# Side-chain replacements in a nanobody against ammonia monooxygenase

The starting design was a 123-residue nanobody that laid its CDR3 loop along strands of its target, ammonia monooxygenase.

Target sequence: MSGFVRLSPVLERSGDKIFFECPGCQMLHGINVESDAYPRWTWNGSVDRPTFQPSVLVRYPWRLLASGEREQVTCHSFVTDGRIQFLDDCTHALAGQTVDLPELES

Starting nanobody: QLQLQESGPGLVKPSETLSLTCTVSGGYGSISGFYWGWIRQPPGKGLEWIGHITPDGITYYNPSLENRVTISVDTSKNQFSLKLSSVTAADTAVYYCARLGLGIVTGTWTLYRGQGTLVTVSS

Folding the sequences together gives this model.
């Protein structure tokens, strides 16, 4: 049994962190909403239509692709009312777009 | 699609070494060029980062575990592994291997994880 607890179709929790699927990265993003550890996001408490503040920023210095090319990755978004808005500095295909948070895999 | 599968013994005796392997498959499946690592969740507790290896092959470990942990990669088998020595009951947890994208600036955890495997430390 996974140590992640499903809160809704779009959120799951593990400890003090809330996780959602990022459709731009195709990975989960986990943010601290409860512990006193820095940094901490404010959460509107909605499991179905979450809002988190401030923005969620994920940045790598680079990663090596299977082709041998190096890719510098930035994913920068606001999660508001169950939607994820990607800012223009994202390096993935959803840069500048706003979409619904995808449902998590079962 | 990327697949991560943990394997290894589910029961380990105190003072021995916990040893897990993660097999990476699907998609391009190459272990090079990504951050790979291990996380765990002890019963009733929060998620704990164990450590990871960078695309450059440099390992980083949770300071609370660093004297007992080794993460290694076998690119020929498309696998990476965890060894945790001198285990006690406190090391009982669900262990996950993962592709990690650490939120270096903001502390955001980013991960694609396997199913998880329970490892129990018991006599």
């Amino acid at each position: 049994m996974s140590g992640f607890v499903r809160l809704s179709p779009v959120l799951e929790r593990s400890g003090d962190k809330i996780f959602f699927e990022c459709p731009g990265c195709q990975m989960l993003h986990g943010i601290n909403v409860e512990s006193d550890a820095y940094p901490r996001w404010t959460w509107n408490g909605s499991v179905d239509r979450p809002t988190f503040q401030p923005s969620v920023l994920v940045r790598y210095p680079w990663r090596l692709l299977a082709s041998g090319e190096r890719e510098q990755v930035t994913c920068h978004s606001f999660v508001t009312d169950g939607r994820i808005q990607f800012l223009d500095d994202c390096t993935h295909a959803l840069a500048g777009q706003t979409v619904d948070l995808p449902e998590l895999e079962s | 699609q990327l697949q991560l599968q943990e394997s290894g013994p589910g029961l380990v005796k105190p003072s021995e070494t916990l040893s897990l392997t993660c097999t990476v498959s699907g998609g391009y499946g190459s272990i090079s060029g990504f951050y790979w690592g291990w996380i765990r969740q002890p019963p009733g507790k929060g998620l704990e980062w164990i450590g990871h290896i960078t695309p450059d092959g440099i390992t980083y470990y949770n300071p609370s575990l660093e004297n007992r942990v080794t993460i290694s990669v076998d690119t020929s088998k498309n696998q990476f592994s965890l060894k945790l020595s001198s285990v006690t009951a406190a090391d009982t947890a669900v262990y996950y291997c993962a592709r990690l994208g650490l939120g270096i600036v903001t502390g955001t955890w980013t991960l694609y994880r396997g199913q998880g495997t329970l490892v129990t430390v018991s006599s």

Numbering runs sequentially along each chain rather than by an antibody scheme. All structures and binding effects here were computed, and none was measured.

Binder Trp109 and Leu111 made backbone hydrogen bonds with target Gly30 and Leu28, respectively, while binder Thr108 and Thr110 rested against target His29 and Val58. CDR1 and CDR2 met the target's Pro61–Leu64 stretch, and the framework lay against the target's N-terminal region. Each trial was compared with the incumbent, the best design up to that point.

## Trial 1: G107L

Introducing G107L brought a decline in predicted binding. Binder Gly107 had grazed target Pro39, and the leucine variant could not be placed reliably. This part of CDR3 may need glycine's small size or backbone freedom. The starting design remained the incumbent.

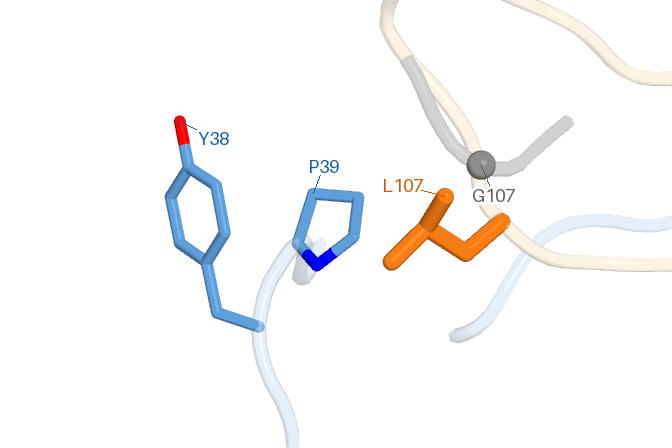
G107L beside target Tyr38 and Pro39, with the old side chain gray, the new one orange and target residues blue. The close-ups each come from a single predicted structure, whose polar contacts are dashed; the text goes by what most predictions agree on, which may be fewer bonds.

## Trial 2: G101F/I104D

When G101F/I104D was applied, predicted binding went up. Binder Gly101 had only brushed target Met27 and Tyr60, whereas Phe101 lay against target Arg59, Tyr60 and Pro61. Binder position 104 had no lasting contact before or after. The added aromatic surface was a plausible cause, although neither replacement was tested alone. Both were carried forward.

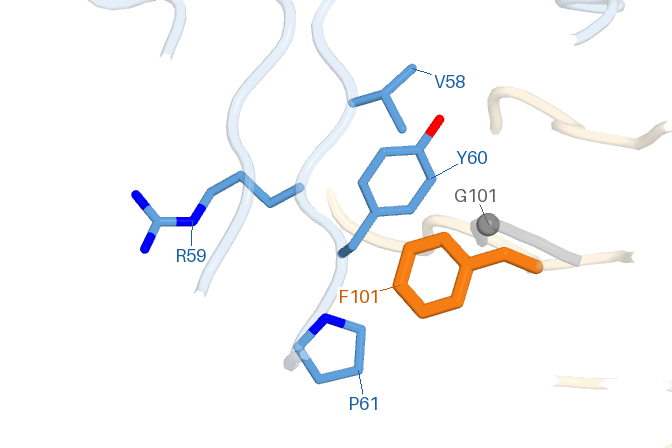
G101F with target Val58, Arg59, Tyr60 and Pro61.

## Trial 3: F34Y/I58T

For modelled binding, F34Y/I58T was beneficial. Binder Phe34 had met target Arg63 in the starting design but had no stable partner in the incumbent, and Tyr34 touched that arginine only lightly. Binder position 58 made no consistent contact in either form. These contacts did not explain the gain. The pair joined the incumbent.

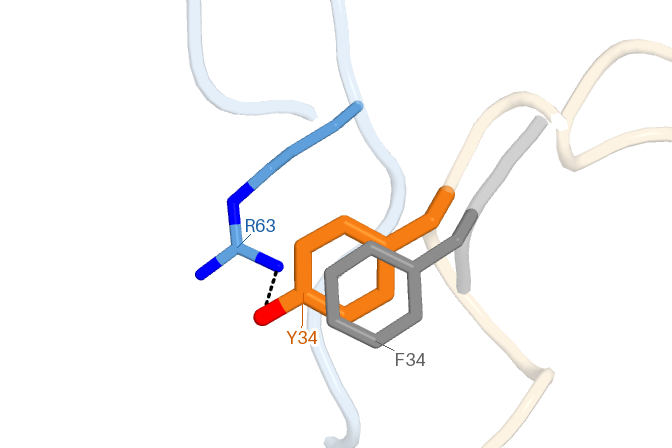
F34Y beside target Arg63.

## Trial 4: G33F/D56V

Once G33F/D56V was introduced, the nanobody became a much weaker predicted binder. Binder Gly33 had shared a backbone hydrogen bond with target Leu64, while binder Asp56 had contacted target Trp62 and formed a salt bridge with Arg70. No dependable pose emerged. Crowding by phenylalanine or loss of the charge pair could have been responsible, and the variant was discarded.

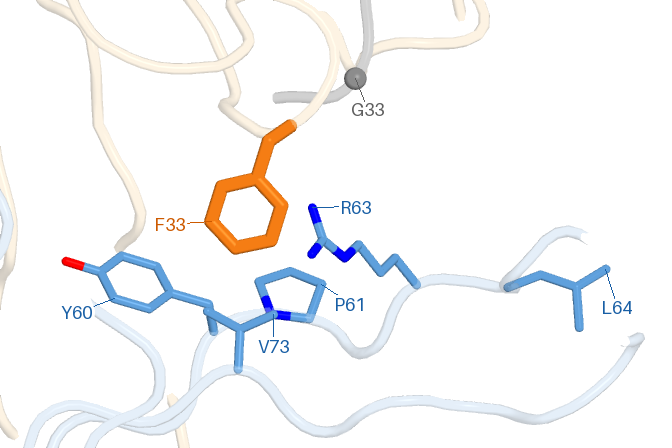
G33F near target Pro61, Arg63 and Leu64.

## Trial 5: W109L/L111Q

The predicted affinity conferred by W109L/L111Q trailed far behind the incumbent's. Binder Trp109 had covered target Lys17, Phe19 and Gly30, and binder Leu111 had nestled against target Phe19 and Leu28. The variant's placement was uncertain, but shrinking one side chain and making the other polar probably weakened this largely nonpolar packing. Neither was kept.

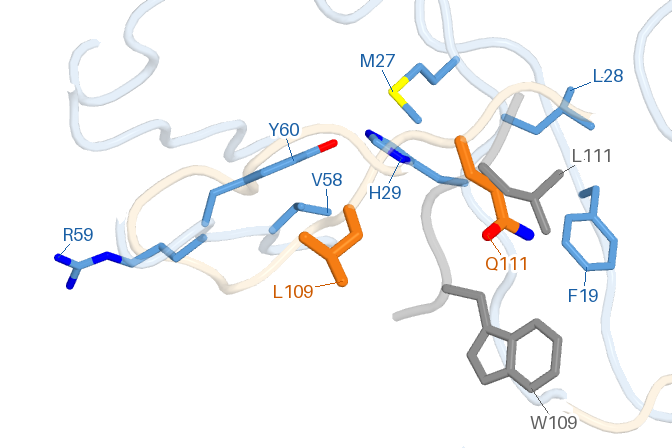
W109L/L111Q laid onto the earlier pose, near target Phe19, Leu28 and His29.

## Trial 6: P55A/L111N

Introducing P55A/L111N produced a steep decline in computed binding. Binder Pro55 had leaned on target Trp62, and binder Leu111 on target Phe19 and Leu28. Alanine offers less surface than proline, and asparagine suits nonpolar neighbours poorly, so either could have hurt. The variant lacked a convincing pose and was dropped.

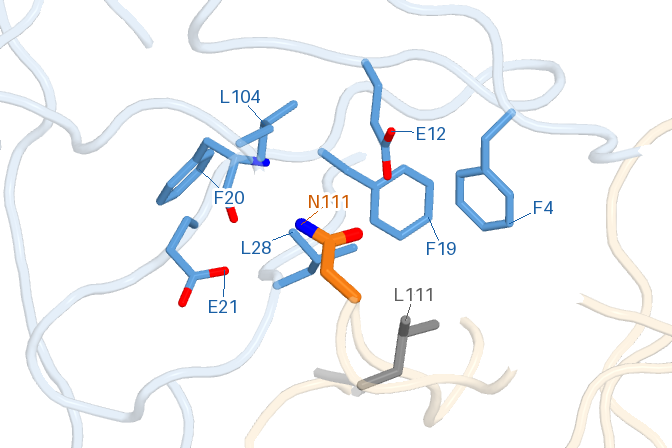
L111N superimposed on the earlier pose, near target Phe4, Phe19 and Leu28.

## Trial 7: G107W/L111K

When G107W/L111K was applied, predicted binding fell sharply. Binder Gly107 had skimmed target Gly30, Pro39 and Trp41, perhaps leaving no room for tryptophan. Lysine put a charge where binder Leu111 had met target Phe19 and Leu28. The complex could not be modelled with confidence, and the incumbent stood.

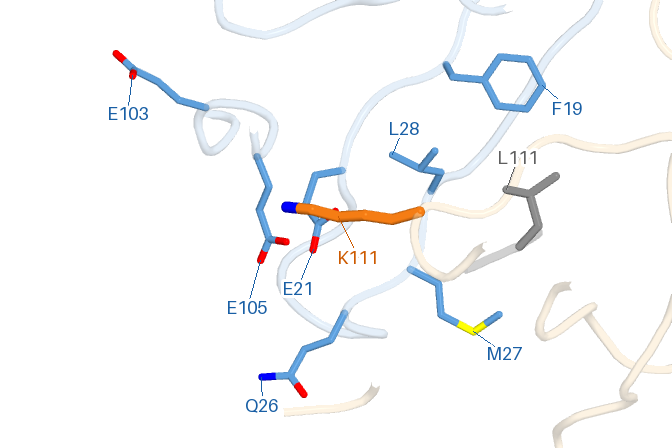
L111K laid onto the earlier pose, near target Phe19, Glu21 and Leu28.

## Trial 8: F101W/G107Y

For predicted binding, F101W/G107Y was very harmful. It enlarged the binder ring lying on target Arg59, Tyr60 and Pro61, and again put bulk at binder position 107, near target Pro39. No reliable arrangement was found. Losing the glycine had already hurt on its own, so tryptophan could not be judged separately. Both were rejected.

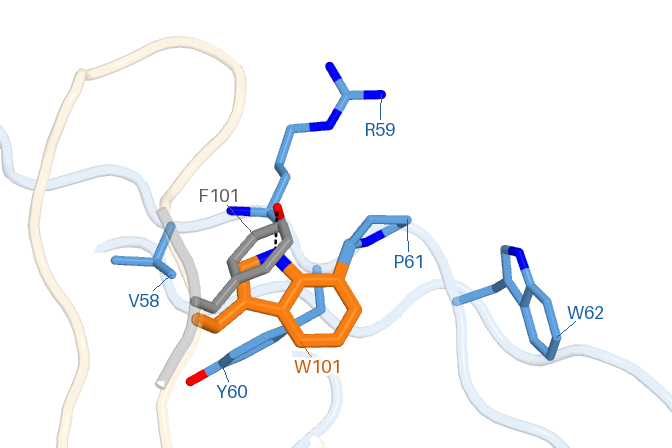
F101W beside the target stretch from Val58 to Trp62.

## Trial 9: P55H/D56S

With P55H/D56S in place, the nanobody was expected to bind far more weakly. Both original binder residues had rested on target Trp62, and Asp56 had paired with target Arg70. The new pose was uncertain, but losing proline's rigidity or aspartate's charge may have unsettled CDR2. The incumbent was retained.

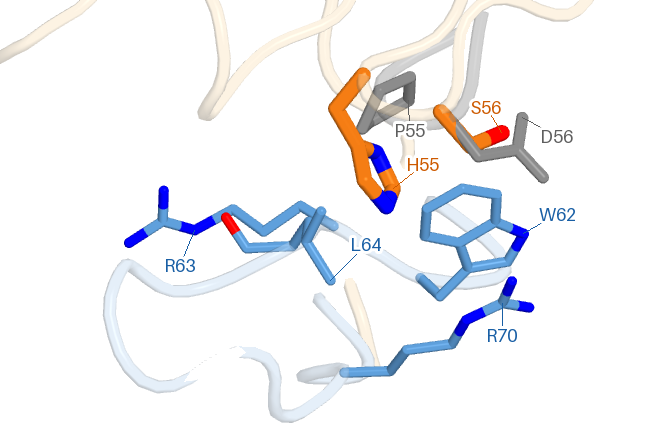
P55H/D56S overlaid on the earlier pose, with target Trp62, Arg63, Leu64 and Arg70.

## Trial 10: T108S/W109N

The computed affinity of T108S/W109N fell far short of the incumbent's. Serine removed a methyl group from binder Thr108, which had contacted target His29 and Val58. Asparagine removed the large ring beside target Lys17, Phe19 and Gly30. Reduced nonpolar burial was a likely cause, though no trustworthy pose was available to show it. The pair was set aside.

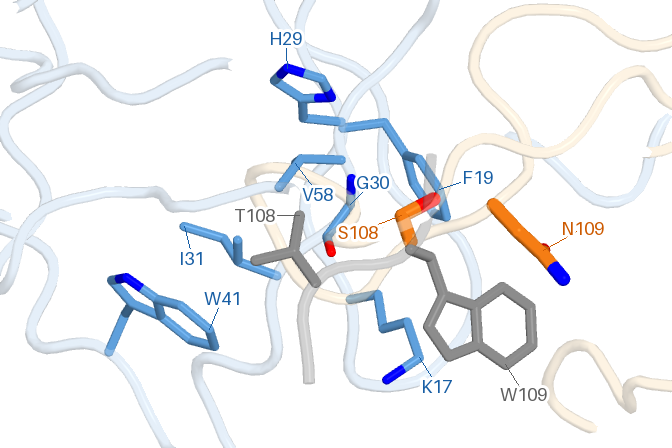
T108S/W109N laid onto the earlier pose, near target Lys17, Phe19, His29 and Val58.

## Trial 11: T108V

Introducing T108V gave an improvement in predicted binding. Binder Val108 kept threonine's contacts with target His29 and Val58 and added target Ile31, Trp41 and Val56. Valine has nearly the same shape, with a methyl in place of the hydroxyl, and apparently suited this nonpolar pocket better. Although binder Phe101 lost contact with target Arg59, the variant became the incumbent.

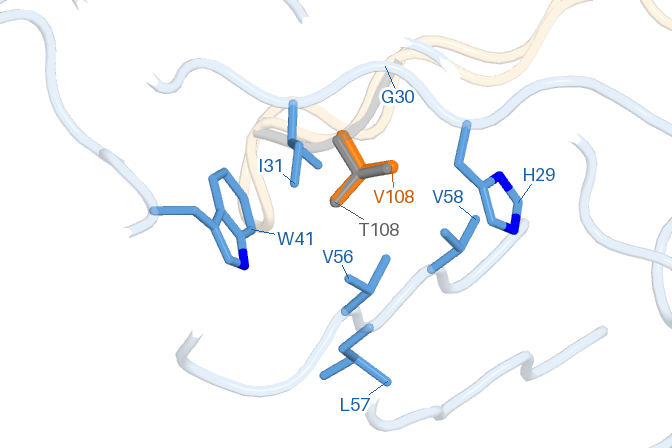
T108V among target His29, Ile31, Trp41, Val56 and Val58.

## Trial 12: G29V/G103D

When G29V/G103D was applied, modelled binding rose. Neither binder glycine had held a steady contact, and Val29 gained none. Binder Asp103, however, lay against target Val58 and hydrogen-bonded to the backbone of Arg59.

The pose also shifted. Binder Ile31 and Tyr34 reached target Pro61, and binder Leu47 gained a backbone hydrogen bond with target Phe4 while leaving Ser14 and Phe19. Binder Gln41 stopped packing against target Gly3. Aspartate may have anchored the new arrangement, but its effect was not isolated. Both replacements were carried forward.

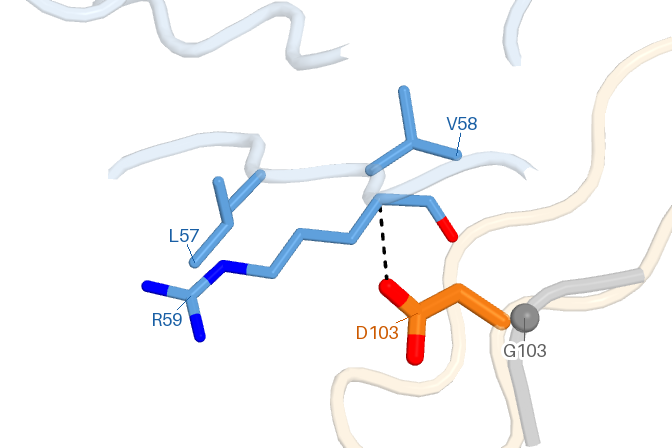
G103D with target Leu57, Val58 and Arg59.

## Trial 13: D103Y

For predicted binding, D103Y was severely harmful. Binder Tyr103 gave up aspartate's contacts with target Val58 and Arg59 and merely grazed Pro61. The nanobody shifted, losing the recent gains at its Ile31, Tyr34 and Leu47 while recovering starting contacts through its Tyr35 and Gln41. This suggested that Asp103, which was retained, helped hold the incumbent's pose.

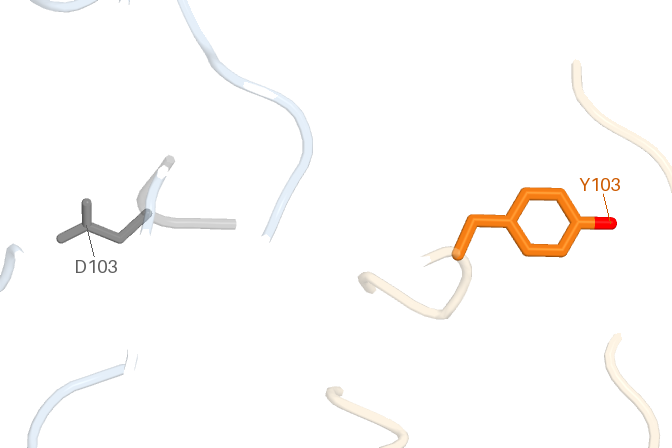
D103Y, with the old binder laid onto the new pose.

## Trial 14: D103E/T110V

Once D103E/T110V was introduced, the nanobody became a far weaker binder in the prediction. Binder Glu103 preserved aspartate's contacts, and Val110, like threonine, met target Met27, His29, Val58 and Tyr60. Binder Val108 lost a contact with target Leu57, which hardly explained so large a drop. Glutamate's extra length or the missing hydroxyl may have mattered. Neither replacement was kept.

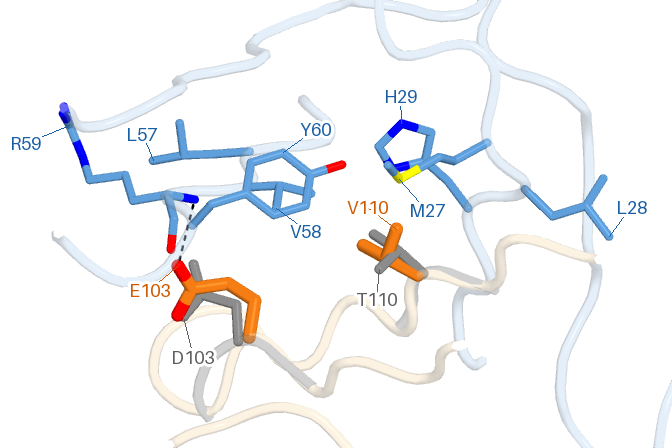
D103E/T110V with target Met27, His29, Val58, Arg59 and Tyr60.

## Trial 15: I31S/F101A

The affinity predicted for I31S/F101A lay far below the incumbent's. Binder Ile31 had touched target Pro61, and binder Phe101 had by now spanned target Val58 through Pro61. Shortening both probably stripped nonpolar cover from the same patch. The variant had no well-defined pose and was discarded.

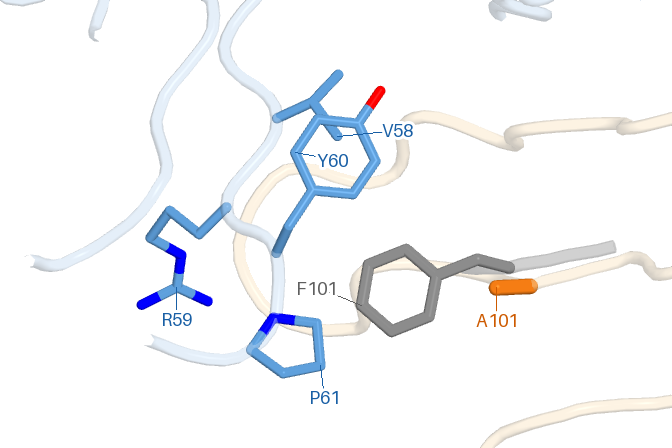
F101A beside target Val58, Arg59, Tyr60 and Pro61.

## Trial 16: V105M/T110Y

Introducing V105M/T110Y led to a large decline in modelled binding. Binder Val105 had lacked a regular partner, whereas Thr110 had sat among target Met27, His29, Val58 and Tyr60. Tyrosine may have been too large for that space, though the variant's position was unresolved and methionine could have contributed. The incumbent stood.

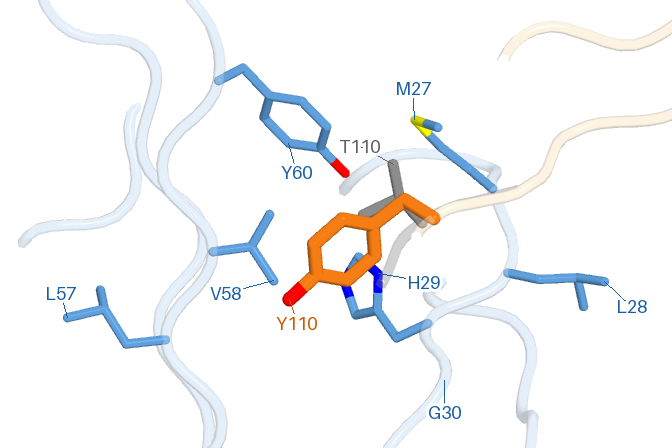
T110Y among target Met27, His29, Val58 and Tyr60.

## Trial 17: L111K

When L111K was applied alone, predicted binding dropped steeply. Binder Leu111 had packed against target Phe4 and Leu28 and shared a backbone hydrogen bond with the latter. Like the earlier variants with polar residues here, this one could not be placed securely, suggesting a need for a hydrophobic side chain. Leucine stayed.

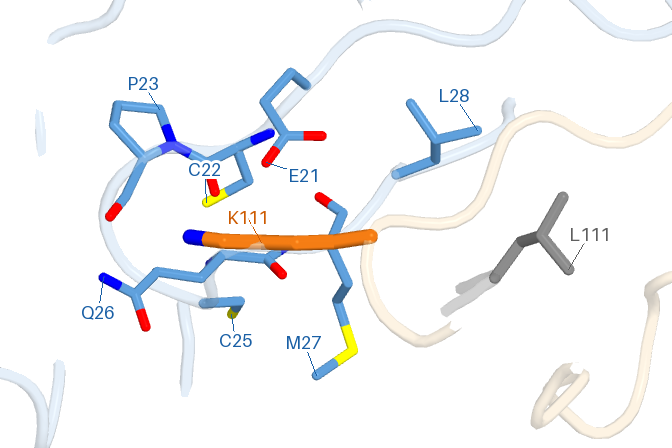
L111K superimposed on the earlier pose, near target Glu21, Gln26, Met27 and Leu28.

## Trial 18: W109N

For computed binding, W109N was highly detrimental. Binder Asn109 kept tryptophan's contacts with target Lys17 and Gly30, including the backbone hydrogen bond, and also touched Phe19. Elsewhere, packing was lost between binder Asp103 and target Val58, and between binder Val108 and target Leu57. Tryptophan's broad ring may have buried more surface and steadied the loop. It was retained.

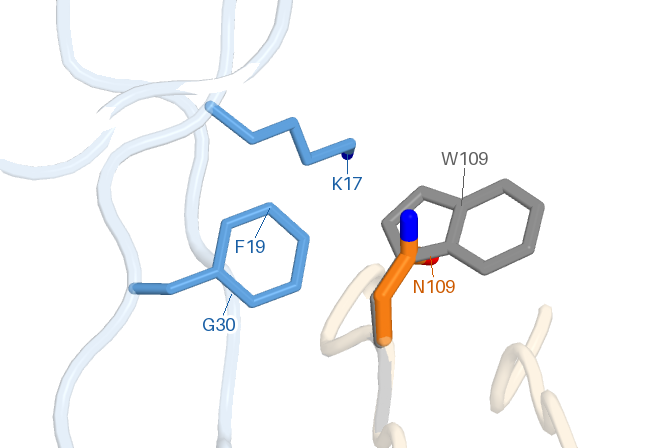
W109N with target Lys17, Phe19 and Gly30.

## Trial 19: W109L/T110R

With W109L/T110R introduced, the nanobody became a much weaker predicted binder. Leucine reduced the surface available to target Lys17 and Gly30, while arginine brought length and charge to threonine's site near target His29 and Val58. Either could have disrupted CDR3. No credible pose resulted, and the pair was rejected.

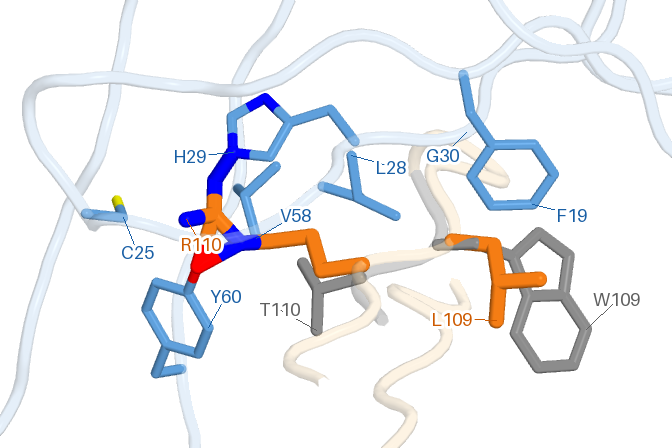
W109L/T110R near target Phe19, His29, Gly30 and Val58.

## The resulting design: G29V/F34Y/I58T/G101F/G103D/I104D/T108V

The incumbent from trial 12 was the best overall, with predicted binding far better than the start and a confidently modelled interface.

Final sequence: QLQLQESGPGLVKPSETLSLTCTVSGGYVSISGYYWGWIRQPPGKGLEWIGHITPDGTTYYNPSLENRVTISVDTSKNQFSLKLSSVTAADTAVYYCARLFLDDVTGVWTLYRGQGTLVTVSS

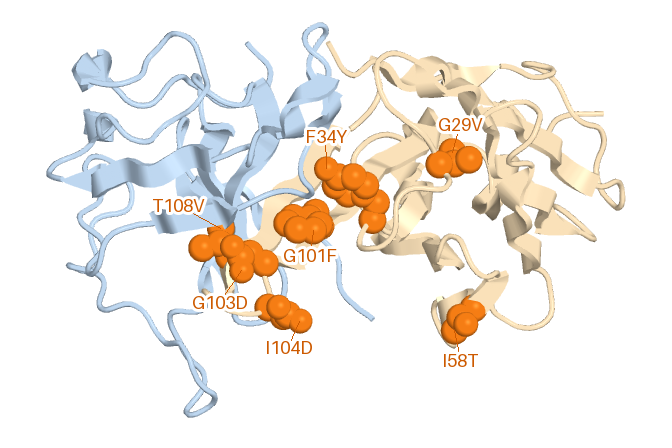
The final complex, with the target pale blue, the binder pale orange and side chains that differ from the start as orange spheres.

## What this target wants from a binder

The predictions favored an interface centred on CDR3, with binder Thr106, Trp109 and Leu111 hydrogen-bonded to the target backbone. The preferred binder side chains were valine in the nonpolar pocket at 108, a broad tryptophan at 109 and a hydrophobic leucine at 111. Aspartate at 103 reached the backbone of target Arg59 and fared much better than tyrosine. An aromatic Phe101 and a compact Thr110 were also favored, though only paired replacements supported them.

Around this core, binder Ile31 and Tyr34 covered target Pro61, and binder Tyr112 met target Met27. Framework Leu47 and Trp49 held the target's N-terminus, while binder Arg113 formed a salt bridge with target Glu12.

The predictions argued against bulk at binder position 107, a small residue at 109, and lysine or probably other polar residues at 111. Less directly, they also disfavored a large side chain at 110 and trimming the binder's hydrophobic cover over target Pro61.